# An antibody Fv against a DUF5519 family protein

## The starting interface

The target is a DUF5519 family protein from Xanthomonadales, possibly a single domain of it, and the binder is an antibody Fv. A prediction model supplies every structure and binding outcome here, and none is measured.

Target: MHALRDTLSRRLRELGVEERAWPGRDDGFASLHFRGKEFAHFHHWSEIDIRLGKDVIKRERLVRAAPSKVHPDRASGSPWFEIALNSTADVDEALRLVKLVVASMERKA

Starting design: VH: EVQLVESGGGLVQPGGSLRLSCAASGFTFSSYVMSWVRQAPGKGPEWVANINKDGSTTHYVDSVKGRFTISRDNAKNSLYLQMNSLRAEDTAVYYCARLAPDYYPPAYWGQGTLVTVSS VL: DIQMTQSPSSLSASVGDRVTVTCRASEFKGIMVNWYQQKPGKAPKVLIYATDFEESGVPSRFSGSGSGTDFTLTISSLQPEDFATYYCQQAIKYPHTFGQGTKLEIK

Modelled complex:
């Protein structure tokens, strides 16, 4: 049972985000697509990784709480930003950031 | 620097056994799903087996099920492939590979060890 | 099993050319494709994963695209070091499967 994950997945679908499960994974990994293009994925049941871009990470003043456990080799200037889903506030923040990416993808027609 | 070094290949008769080893360094071994991929001479790669981070879950290509066993020793940073009941069609270079966490591509490959199964 | 069919099996091109290699999956169900470069005597090297994500350190002239069952690897301006064999691969479903390869040769 993964209530925060299920809530986020539902709200993402309302934005037109397609979630694709991976049958060979049992850890909750799923890719997230908008108009056929992957822009994020769930690392597992309690974490989303979003390709925000360096400029968005800087502009939004996002701070990484800890080094990535999933990507221990990830560079400090990476365009990817991880959010652990521990509360409804985390779900709201993930959704806010996804909306920024989706809006950017729409402008790039 | 990520390094994967395979060993244990050689010439063996059909029905024989070999144990391949892969020594890993330059990364936290226990944090990665690992794989064996083989490539027969003149052919493309063929996935053989995967093992998850703690060794509790394995997957095999059908042609090796019941004959090959993938295992890992996280304390020794080592991956293994026990190959029993070898057949001529198992002749290949065997690569140890570290899978990227997303989508499980074999992102880092060793240089391989040759297994030749011949009378 | 998902079979991956590459075309062409070989291709001759000159430095500076734009080159396209294709890969077709035998099934449609959200397939995404990884691309590898292999030079003689060397292990394959990942170039592109998840259809269009470049691996770190891969030159920007390499790009991937595709959807449904049809996928492409494009080299926008061929360099001397790009002559190699290219493989596509899916890791969505077990067994993970590779294409048979496309050999890119100097003209």
């Amino acid at each position: 049972m993964h209530a925060l994950r299920d809530t986020l997945s539902r709200r993402l679908r309302e934005l037109g985000v397609e979630e694709r499960a991976w049958p060979g994974r049992d850890d909750g990994f799923a890719s997230l697509h908008f108009r056929g293009k992957e822009f994020a994925h769930f690392h597992h049941w309690s974490e989303i990784d979003i390709r925000l871009g360096k400029d968005v990470i800087k502009r939004e003043r996002l701070v990484r709480a800890a080094p990535s456990k999933v990507h221990p080799d990830r560079a400090s200037g990476s365009p990817w930003f991880e959010i652990a889903l521990n509360s409804t506030a985390d779900v709201d923040e993930a959704l806010r950031l996804v909306k920024l990416v989706v809006a950017s993808m729409e402008r790039k027609a | 620097e990520v390094q994967l070094v395979e060993s244990g290949g050689g010439l063996v008769q059909p029905g024989g056994s070999l144990r391949l080893s892969c020594a890993a360094s330059g990364f936290t071994f226990s944090s990665y799903v690992m794989s064996w991929v083989r490539q027969a001479p003149g052919k493309g790669p063929e996935w053989v087996a995967n093992i998850n981070k703690d060794g509790s879950t394995t997957h095999y290509v059908d042609s090796v099920k019941g004959r090959f066993t993938i295992s890992r020793d996280n304390a020794k940073n080592s991956l293994y492939l026990q190959m029993n009941s070898l057949r001529a069609e198992d002749t290949a270079v065997y690569y140890c590979a570290r899978l990227a966490p997303d989508y499980y591509p074999p992102a880092y490959w060793g240089q391989g060890t040759l297994v030749t199964v011949s009378s | 099993d998902i079979q991956m069919t590459q075309s062409p099996s070989s291709l001759s091109a000159s430095v500076g050319d734009r080159v396209t290699v294709t890969c077709r999956a035998s099934e449609f169900k959200g397939i995404m494709v990884n691309w590898y470069q292999q030079k003689p005597g060397k292990a394959p090297k990942v170039l592109i994963y998840a259809t269009d994500f470049e691996e770190s350190g891969v030159p920007s002239r390499f790009s991937g695209s595709g959807s449904g069952t049809d996928f492409t690897l494009t080299i926008s301006s061929l360099q001397p070091e790009d002559f190699a064999t290219y493989y596509c691969q899916q890791a969505i479903k077990y067994p993970h499967t590779f294409g048979q390869g496309t050999k890119l040769e100097i003209k």

Numbering runs sequentially along each chain. Heavy-chain CDR-H3 sits against the target's strands, with Asp102 among the target's histidines and Tyr103 on its Trp22, Phe29 and Glu38. Heavy-chain Tyr32 and Arg98 reach target Asp73 in a neighbouring loop. The light chain's CDR-L3 follows the target loop from Trp22 to Gly24, while CDR-L2 meets target Lys37, Glu38, Arg51 and Trp80.

Each variant is compared with the reference, the best design up to that point.

## The CDR-H3 tip and surrounding aromatics

The first variant is heavy-chain Asp102Ser + Tyr103Gly. Asp102 hydrogen-bonds to target His41, His43 and His71, while Tyr103 lies against target Trp22 and Phe29 and hydrogen-bonds to Glu38. In this variant, the predicted interaction is greatly weakened. No reliable pose emerges, probably because the small replacements give up both polar reach and aromatic surface.

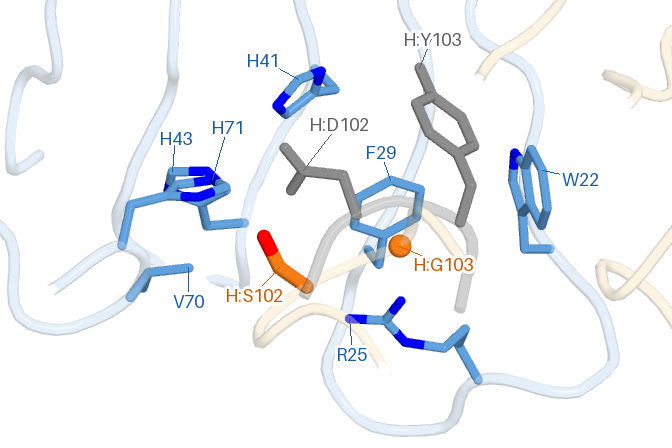
Heavy-chain Asp102Ser + Tyr103Gly overlaid on the reference pose, with old side chains gray, new ones orange and target residues, including Phe29, His41, His43 and His71, blue. These views use one predicted model apiece and draw its polar contacts as dashes; the text goes by what most predictions agree on, which may be fewer bonds.

Heavy-chain Tyr32Phe + Tyr103Leu comes with light-chain Tyr94Phe. Tyr32 contacts target Pro72 and Asp73, Tyr103 bonds to target Glu38, and Tyr94 rests on target Gly24. Predicted binding is far worse than that of the reference. The model cannot place the binder with confidence. Each mutation removes a hydroxyl, so hydrophobic bulk alone may not suffice, though no position can be singled out.

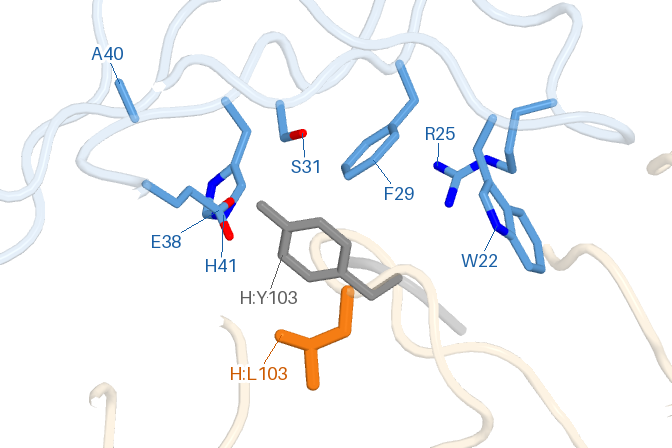
Heavy-chain Tyr103Leu with target Trp22, Phe29, Glu38 and His41.

Heavy-chain Tyr32Arg + light-chain Phe53Met changes the tyrosine at target Pro72 and Asp73 and the ring lying on target Glu38, Arg51 and Trp80. Introduced into the reference, the pair produces about no net change in predicted binding and is not kept. Arg32 finds no steady partner, Met53 retains only target Trp80, and heavy-chain Arg98 loses its salt bridge to target Asp73. These outer contacts appear to have some slack.

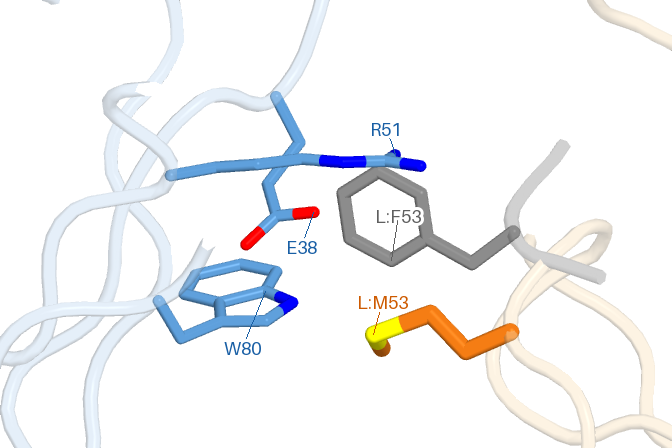
Light-chain Phe53Met with target Glu38, Arg51 and Trp80.

## CDR-L3 and the histidine patch

Light-chain Ile92Tyr replaces a side chain that leans on target Trp22. This variant is a stronger predicted binder and becomes the reference. Tyr92 keeps the Trp22 contact, extends onto target Pro23 and hydrogen-bonds to the backbone of target Ala21. A ring with a polar tip seems to suit this loop, outweighing the loss of the bond from heavy-chain Tyr32 to target Asp73.

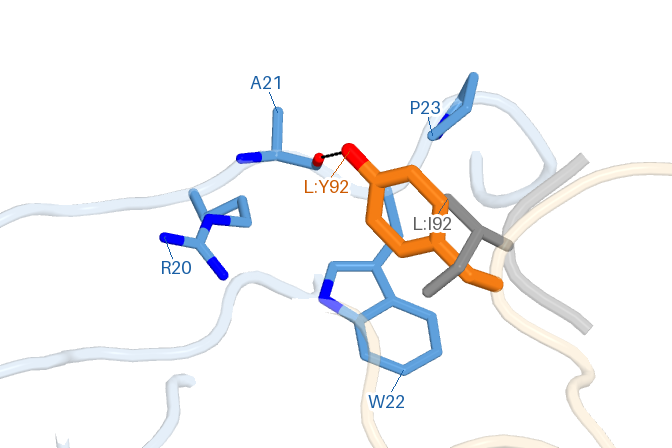
Light-chain Ile92Tyr with target Ala21, Trp22 and Pro23.

Heavy-chain Asp102Met is combined with light-chain Gly30Arg + Lys93Leu. Asp102 holds the target histidines despite lying near target Asp49, Gly30 grazes target Arg20, and Lys93 rests on target Pro23. The modelled interaction is much weakened, and the pose becomes uncertain. Methionine avoids the like charge but cannot reproduce the carboxylate's hydrogen bonds, and Arg30 may be repelled by target Arg20.

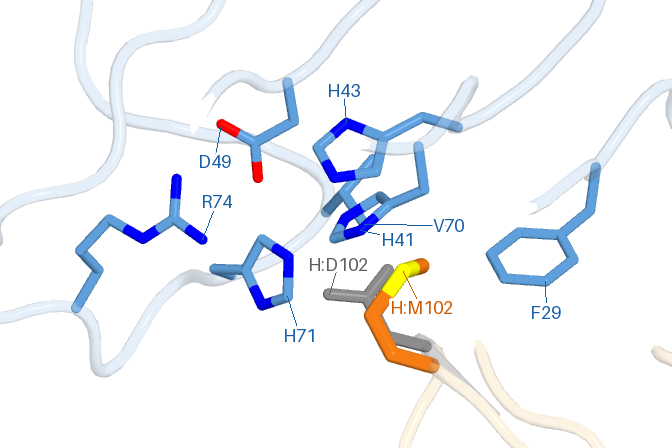
Heavy-chain Asp102Met with target His41, His43, Asp49 and His71.

Heavy-chain Asp102Tyr + light-chain Gly30Arg + Tyr92Arg alters the residues at the target's histidines, Arg20 and Ala21–Pro23 stretch, respectively. Computed binding is far below that of the reference, with no dependable pose. Tyrosine may be too large for the histidine patch, and both arginines would bring positive charge toward target Arg20.

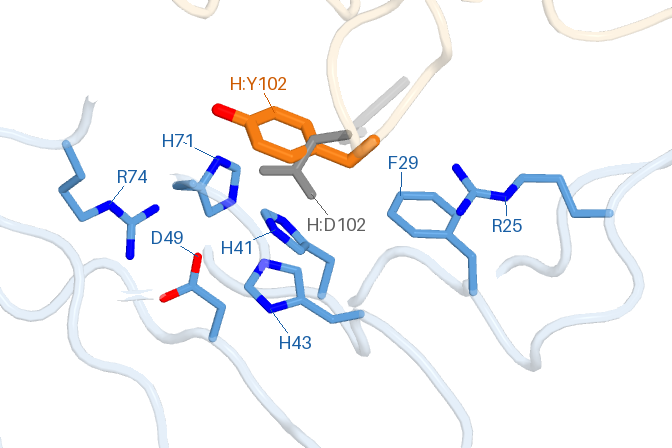
Heavy-chain Asp102Tyr with target Phe29, His41, His43 and His71.

Heavy-chain Asp102Tyr + Tyr103Asp swaps the neighbours that bond to the target's histidines and Glu38, while light-chain Tyr94Leu replaces the ring on target Gly24. Together they produce a large predicted loss in binding. The complex has no settled arrangement. The CDR-H3 tip keeps its composition, so placement probably matters: the swap would move the acid toward target Glu38 and away from His43 and His71.

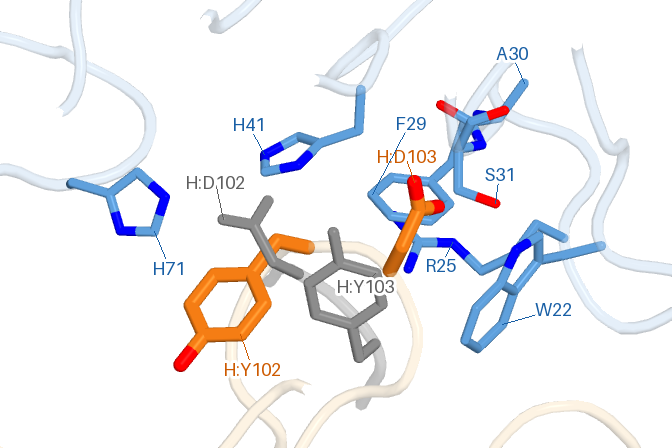
Heavy-chain Asp102Tyr + Tyr103Asp overlaid on the reference pose, with target Trp22, Phe29, His41 and His71.

## Around target Arg25 and Gly24

Heavy-chain Pro101Asp accompanies light-chain Lys93Leu. Pro101 lies against target Val70 and His71 and bonds through its backbone to target Arg25, while Lys93 touches target Pro23. The variant is predicted to be a much weaker binder, and no clear pose results. Proline may hold CDR-H3 in shape while offering a nonpolar face, although Lys93Leu could share the responsibility.

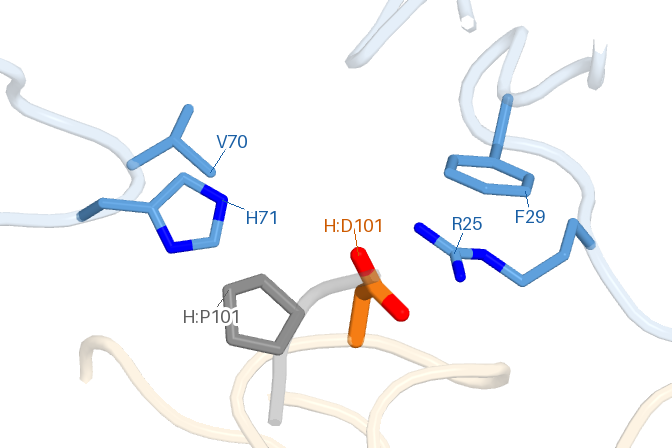
Heavy-chain Pro101Asp overlaid on the reference pose, with target Arg25, Val70 and His71.

Next is heavy-chain Tyr104Lys + light-chain Ala91Ile + Tyr94Asp. Tyr104 lies along target Arg25 and hydrogen-bonds to it, Ala91 brushes target Trp22, and Tyr94 covers target Gly24. The predicted interaction is sharply weakened, leaving the binder's position unresolved. One plausible cause is that lysine offers target Arg25 a like charge in place of an aromatic face.

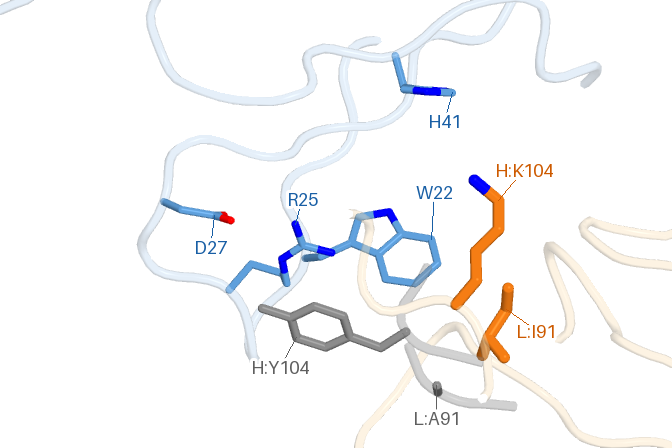
Heavy-chain Tyr104Lys + light-chain Ala91Ile overlaid on the reference pose, with target Trp22, Arg25 and Asp27.

Heavy-chain Tyr32Ser + Tyr104Leu + light-chain Tyr94Phe replaces tyrosines that meet target Pro72 (only lightly), Arg25 and Gly24, respectively. Binding is expected to be far worse than that of the reference, and the pose is again unreliable. Leucine brings no charge, so missing ring and hydroxyl contacts with target Arg25 could explain both mutations at heavy-chain 104. Both variants also change light-chain Tyr94, however.

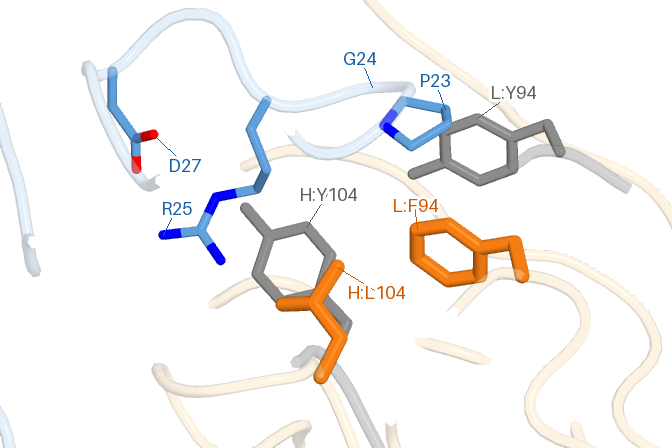
Heavy-chain Tyr104Leu + light-chain Tyr94Phe with target Pro23, Gly24 and Arg25.

## CDR-L1 and the other contact loops

Light-chain Gly30Asp + Ile31Thr changes a glycine that skims target Arg20 and an isoleucine with no steady contact. Introduced into the reference, the pair produces a predicted gain in binding and is carried forward. Asp30 forms a salt bridge with target Arg20, despite target Glu18 nearby, while Thr31 has no regular partner. Charge complementarity is the likely reason, though the mutations are not tested separately.

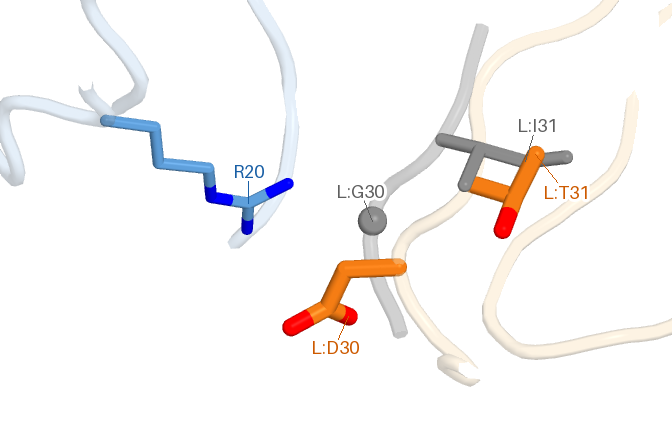
Light-chain Gly30Asp + Ile31Thr with target Arg20.

Heavy-chain Ala107Asp joins light-chain Met32Arg + Ala91Val. Ala107 has no steady target contact, Met32 lies against target Trp22, His33 and Glu38, and Ala91 just reaches target Trp22. This variant is a weaker predicted binder and is set aside. Arg32 keeps target Trp22 and forms a salt bridge with Glu38, while Val91 and Asp107 add no contacts. Packing on target His33 is lost, as is the bond from light-chain Tyr92 to target Ala21, which may offset the new bridge.

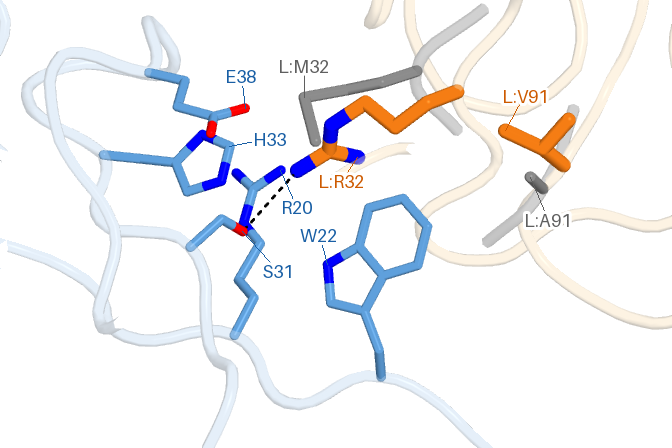
Light-chain Met32Arg + Ala91Val with target Trp22, His33 and Glu38.

Heavy-chain Asp102Phe + Tyr103Leu is paired with light-chain Asp30Pro + Asp52Gly. The heavy-chain residues bond to the target's histidines and Glu38, and the light-chain aspartates form salt bridges with target Arg20 and Lys37. The computed interaction is greatly weakened, with no trustworthy pose. None of the replacement side chains can supply those polar contacts, which probably accounts for the loss.

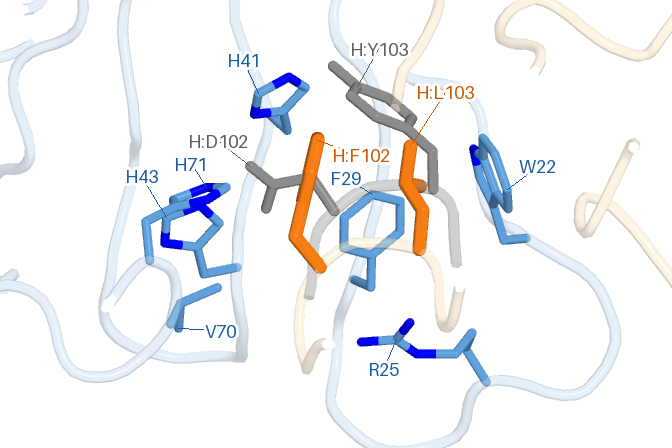
Heavy-chain Asp102Phe + Tyr103Leu with target Trp22, Phe29, His41, His43 and His71.

Heavy-chain Tyr32Thr + light-chain Tyr94Gln replaces the rings resting on target Pro72 and Gly24. Predicted binding is far worse than that of the reference, and no convincing pose appears. Such modest contacts hardly explain so large a drop. Since arginine is tolerated at heavy-chain 32 in an earlier variant, suspicion falls on light-chain Tyr94, which may support the neighbouring loops.

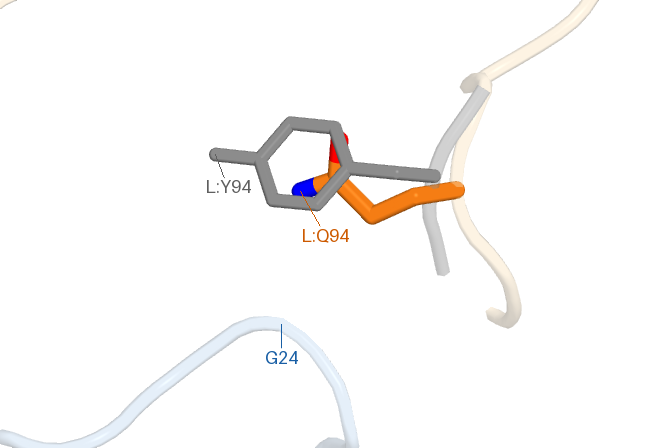
Light-chain Tyr94Gln overlaid on the reference pose, with target Gly24.

## The flanks of CDR-H3 and the light-chain loops

Light-chain Met32Arg + Ala91Val returns, now with heavy-chain Ala100Asp + Pro106Ala. Met32 touches target Trp22, His33 and Glu38, Ala91 grazes target Trp22, and neither heavy-chain residue makes steady contact. The combination produces a gain in modelled binding and becomes the reference.

Arg32 again pairs with target Glu38 and now hydrogen-bonds to target His33, although it sits near target Arg20. Light-chain Tyr49 gains a bond to target Trp80, while heavy-chain Pro101 loses its bond to target Arg25 and light-chain Tyr94 leaves target Gly24. The same light-chain pair fares differently with different heavy-chain partners. Those partners have no steady target contact, so they may act through loop shape.

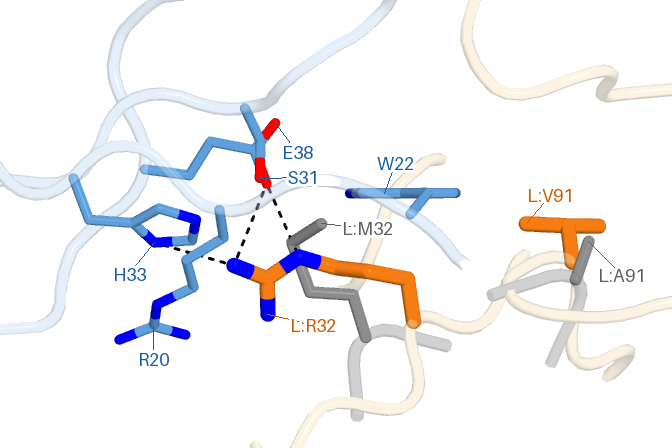
Light-chain Met32Arg + Ala91Val with target Arg20, Trp22, His33 and Glu38.

Heavy-chain Ala107Asp + light-chain Lys93Ser changes residues with no steady target contact in the current reference. The variant is a stronger predicted binder and is adopted. Neither new side chain engages the target, but heavy-chain Thr28 now rests on target Pro72 and hydrogen-bonds to Asp73. Heavy-chain Tyr32 loses its bond to that aspartate, and Pro101 leaves target His71. The effect seems indirect, and Asp107 is evidently acceptable in this setting.

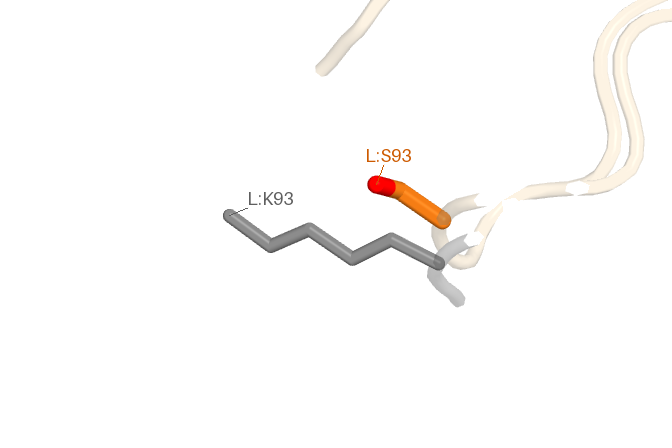
Light-chain Lys93Ser, with no target residue close enough to draw.

Heavy-chain Pro105Asn + light-chain Lys29Val + His96Trp likewise alters positions without steady target contacts. The predicted interaction is strengthened, and all three mutations are kept. The new residues stay off the target. Elsewhere, heavy-chain Tyr32 and Pro101 regain target Asp73 and His71, and light-chain Thr31 bonds to target Glu38. Heavy-chain Tyr103 and light-chain Tyr92 come off target Trp22, and heavy-chain Asp100 loses a bond to target His71. These exchanges do not clearly explain the gain.

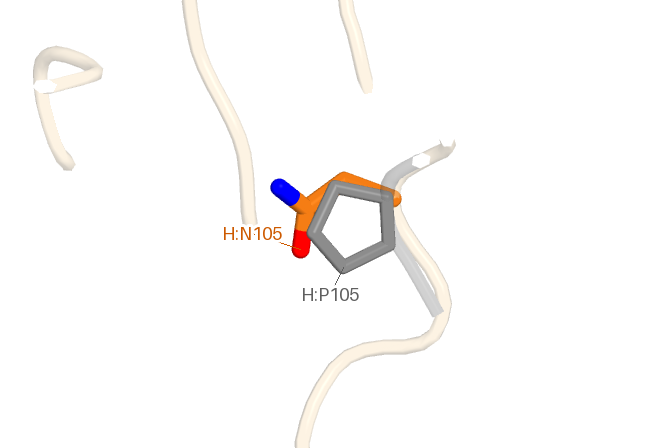
Heavy-chain Pro105Asn, with no target residue near enough to show.

Heavy-chain Asp100Pro + light-chain Arg32Tyr replaces an aspartate that brushes target His71 and an arginine that contacts target Trp22, Ser31 and Glu38. Predicted binding is worse than that of the reference, which stays in place. Tyr32 keeps target Trp22 and Ser31 but cannot form the salt bridge to Glu38, and Pro100 makes no steady contact. Light-chain Tyr49 gains a bond to target Arg51, but heavy-chain Pro101 and Tyr104 lose theirs to target Arg25, as does light-chain Val91 to target Trp22. Both the missing charge and a proline-constrained CDR-H3 may contribute.

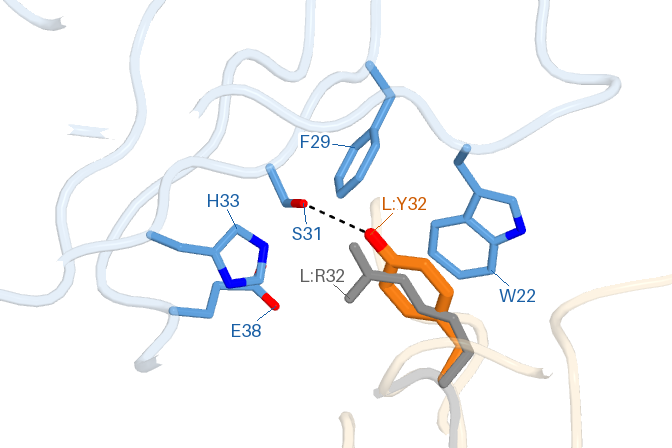
Light-chain Arg32Tyr with target Trp22, Ser31, His33 and Glu38.

## What the target asks of a binder

The best design overall carries heavy-chain Ala100Asp + Pro105Asn + Pro106Ala + Ala107Asp and light-chain Lys29Val + Gly30Asp + Ile31Thr + Met32Arg + Ala91Val + Ile92Tyr + Lys93Ser + His96Trp. It is predicted to bind far better than the starting design, with a confidently modelled interface.

Final design: VH: EVQLVESGGGLVQPGGSLRLSCAASGFTFSSYVMSWVRQAPGKGPEWVANINKDGSTTHYVDSVKGRFTISRDNAKNSLYLQMNSLRAEDTAVYYCARLDPDYYNADYWGQGTLVTVSS VL: DIQMTQSPSSLSASVGDRVTVTCRASEFVDTRVNWYQQKPGKAPKVLIYATDFEESGVPSRFSGSGSGTDFTLTISSLQPEDFATYYCQQVYSYPWTFGQGTKLEIK

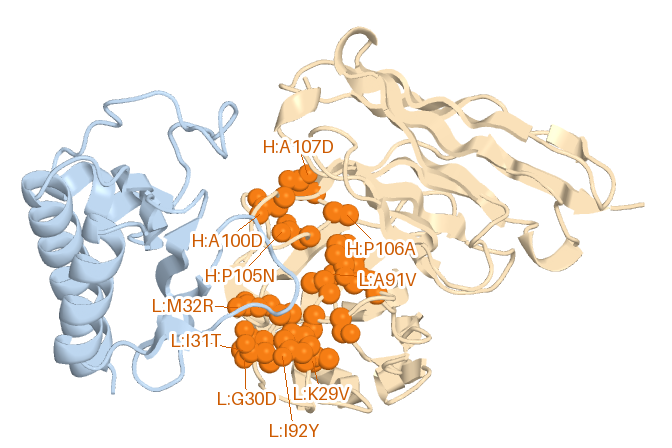
The whole final complex, with the target pale blue, the binder pale orange and side chains that differ from the start as orange spheres.

The predictions favor an intact heavy-chain CDR-H3 tip. Pro101 fits against target Val70 and His71, and Asp102 offers a compact carboxylate to target His41, His43 and His71. Tyr103 gives target Phe29 and Trp80 a ring and Glu38 a hydrogen bond, and Tyr104 provides both for target Arg25. Every variant that alters this tip is predicted to bind far worse, though each carries more than one mutation.

On the light chain, the predictions favor matched charges: Asp30 at target Arg20, Asp52 at target Lys37 and, given suitable heavy-chain partners, Arg32 at target Glu38. Target Trp22 and Pro23 suit the nonpolar surfaces of light-chain Val91 and Tyr92, the latter being the only mutation tested alone. At the rim, heavy-chain Thr28 and Tyr32 supply hydrogen bonds to target Asp73.

The predictions argue against bulky or nonpolar residues in the histidine patch, positive charges aimed at target Arg20 or Arg25, and replacing light-chain Tyr94, even though it ends without a steady target contact. Positions just behind the interface offer room for predicted gains, but their value appears to depend on the other mutations present.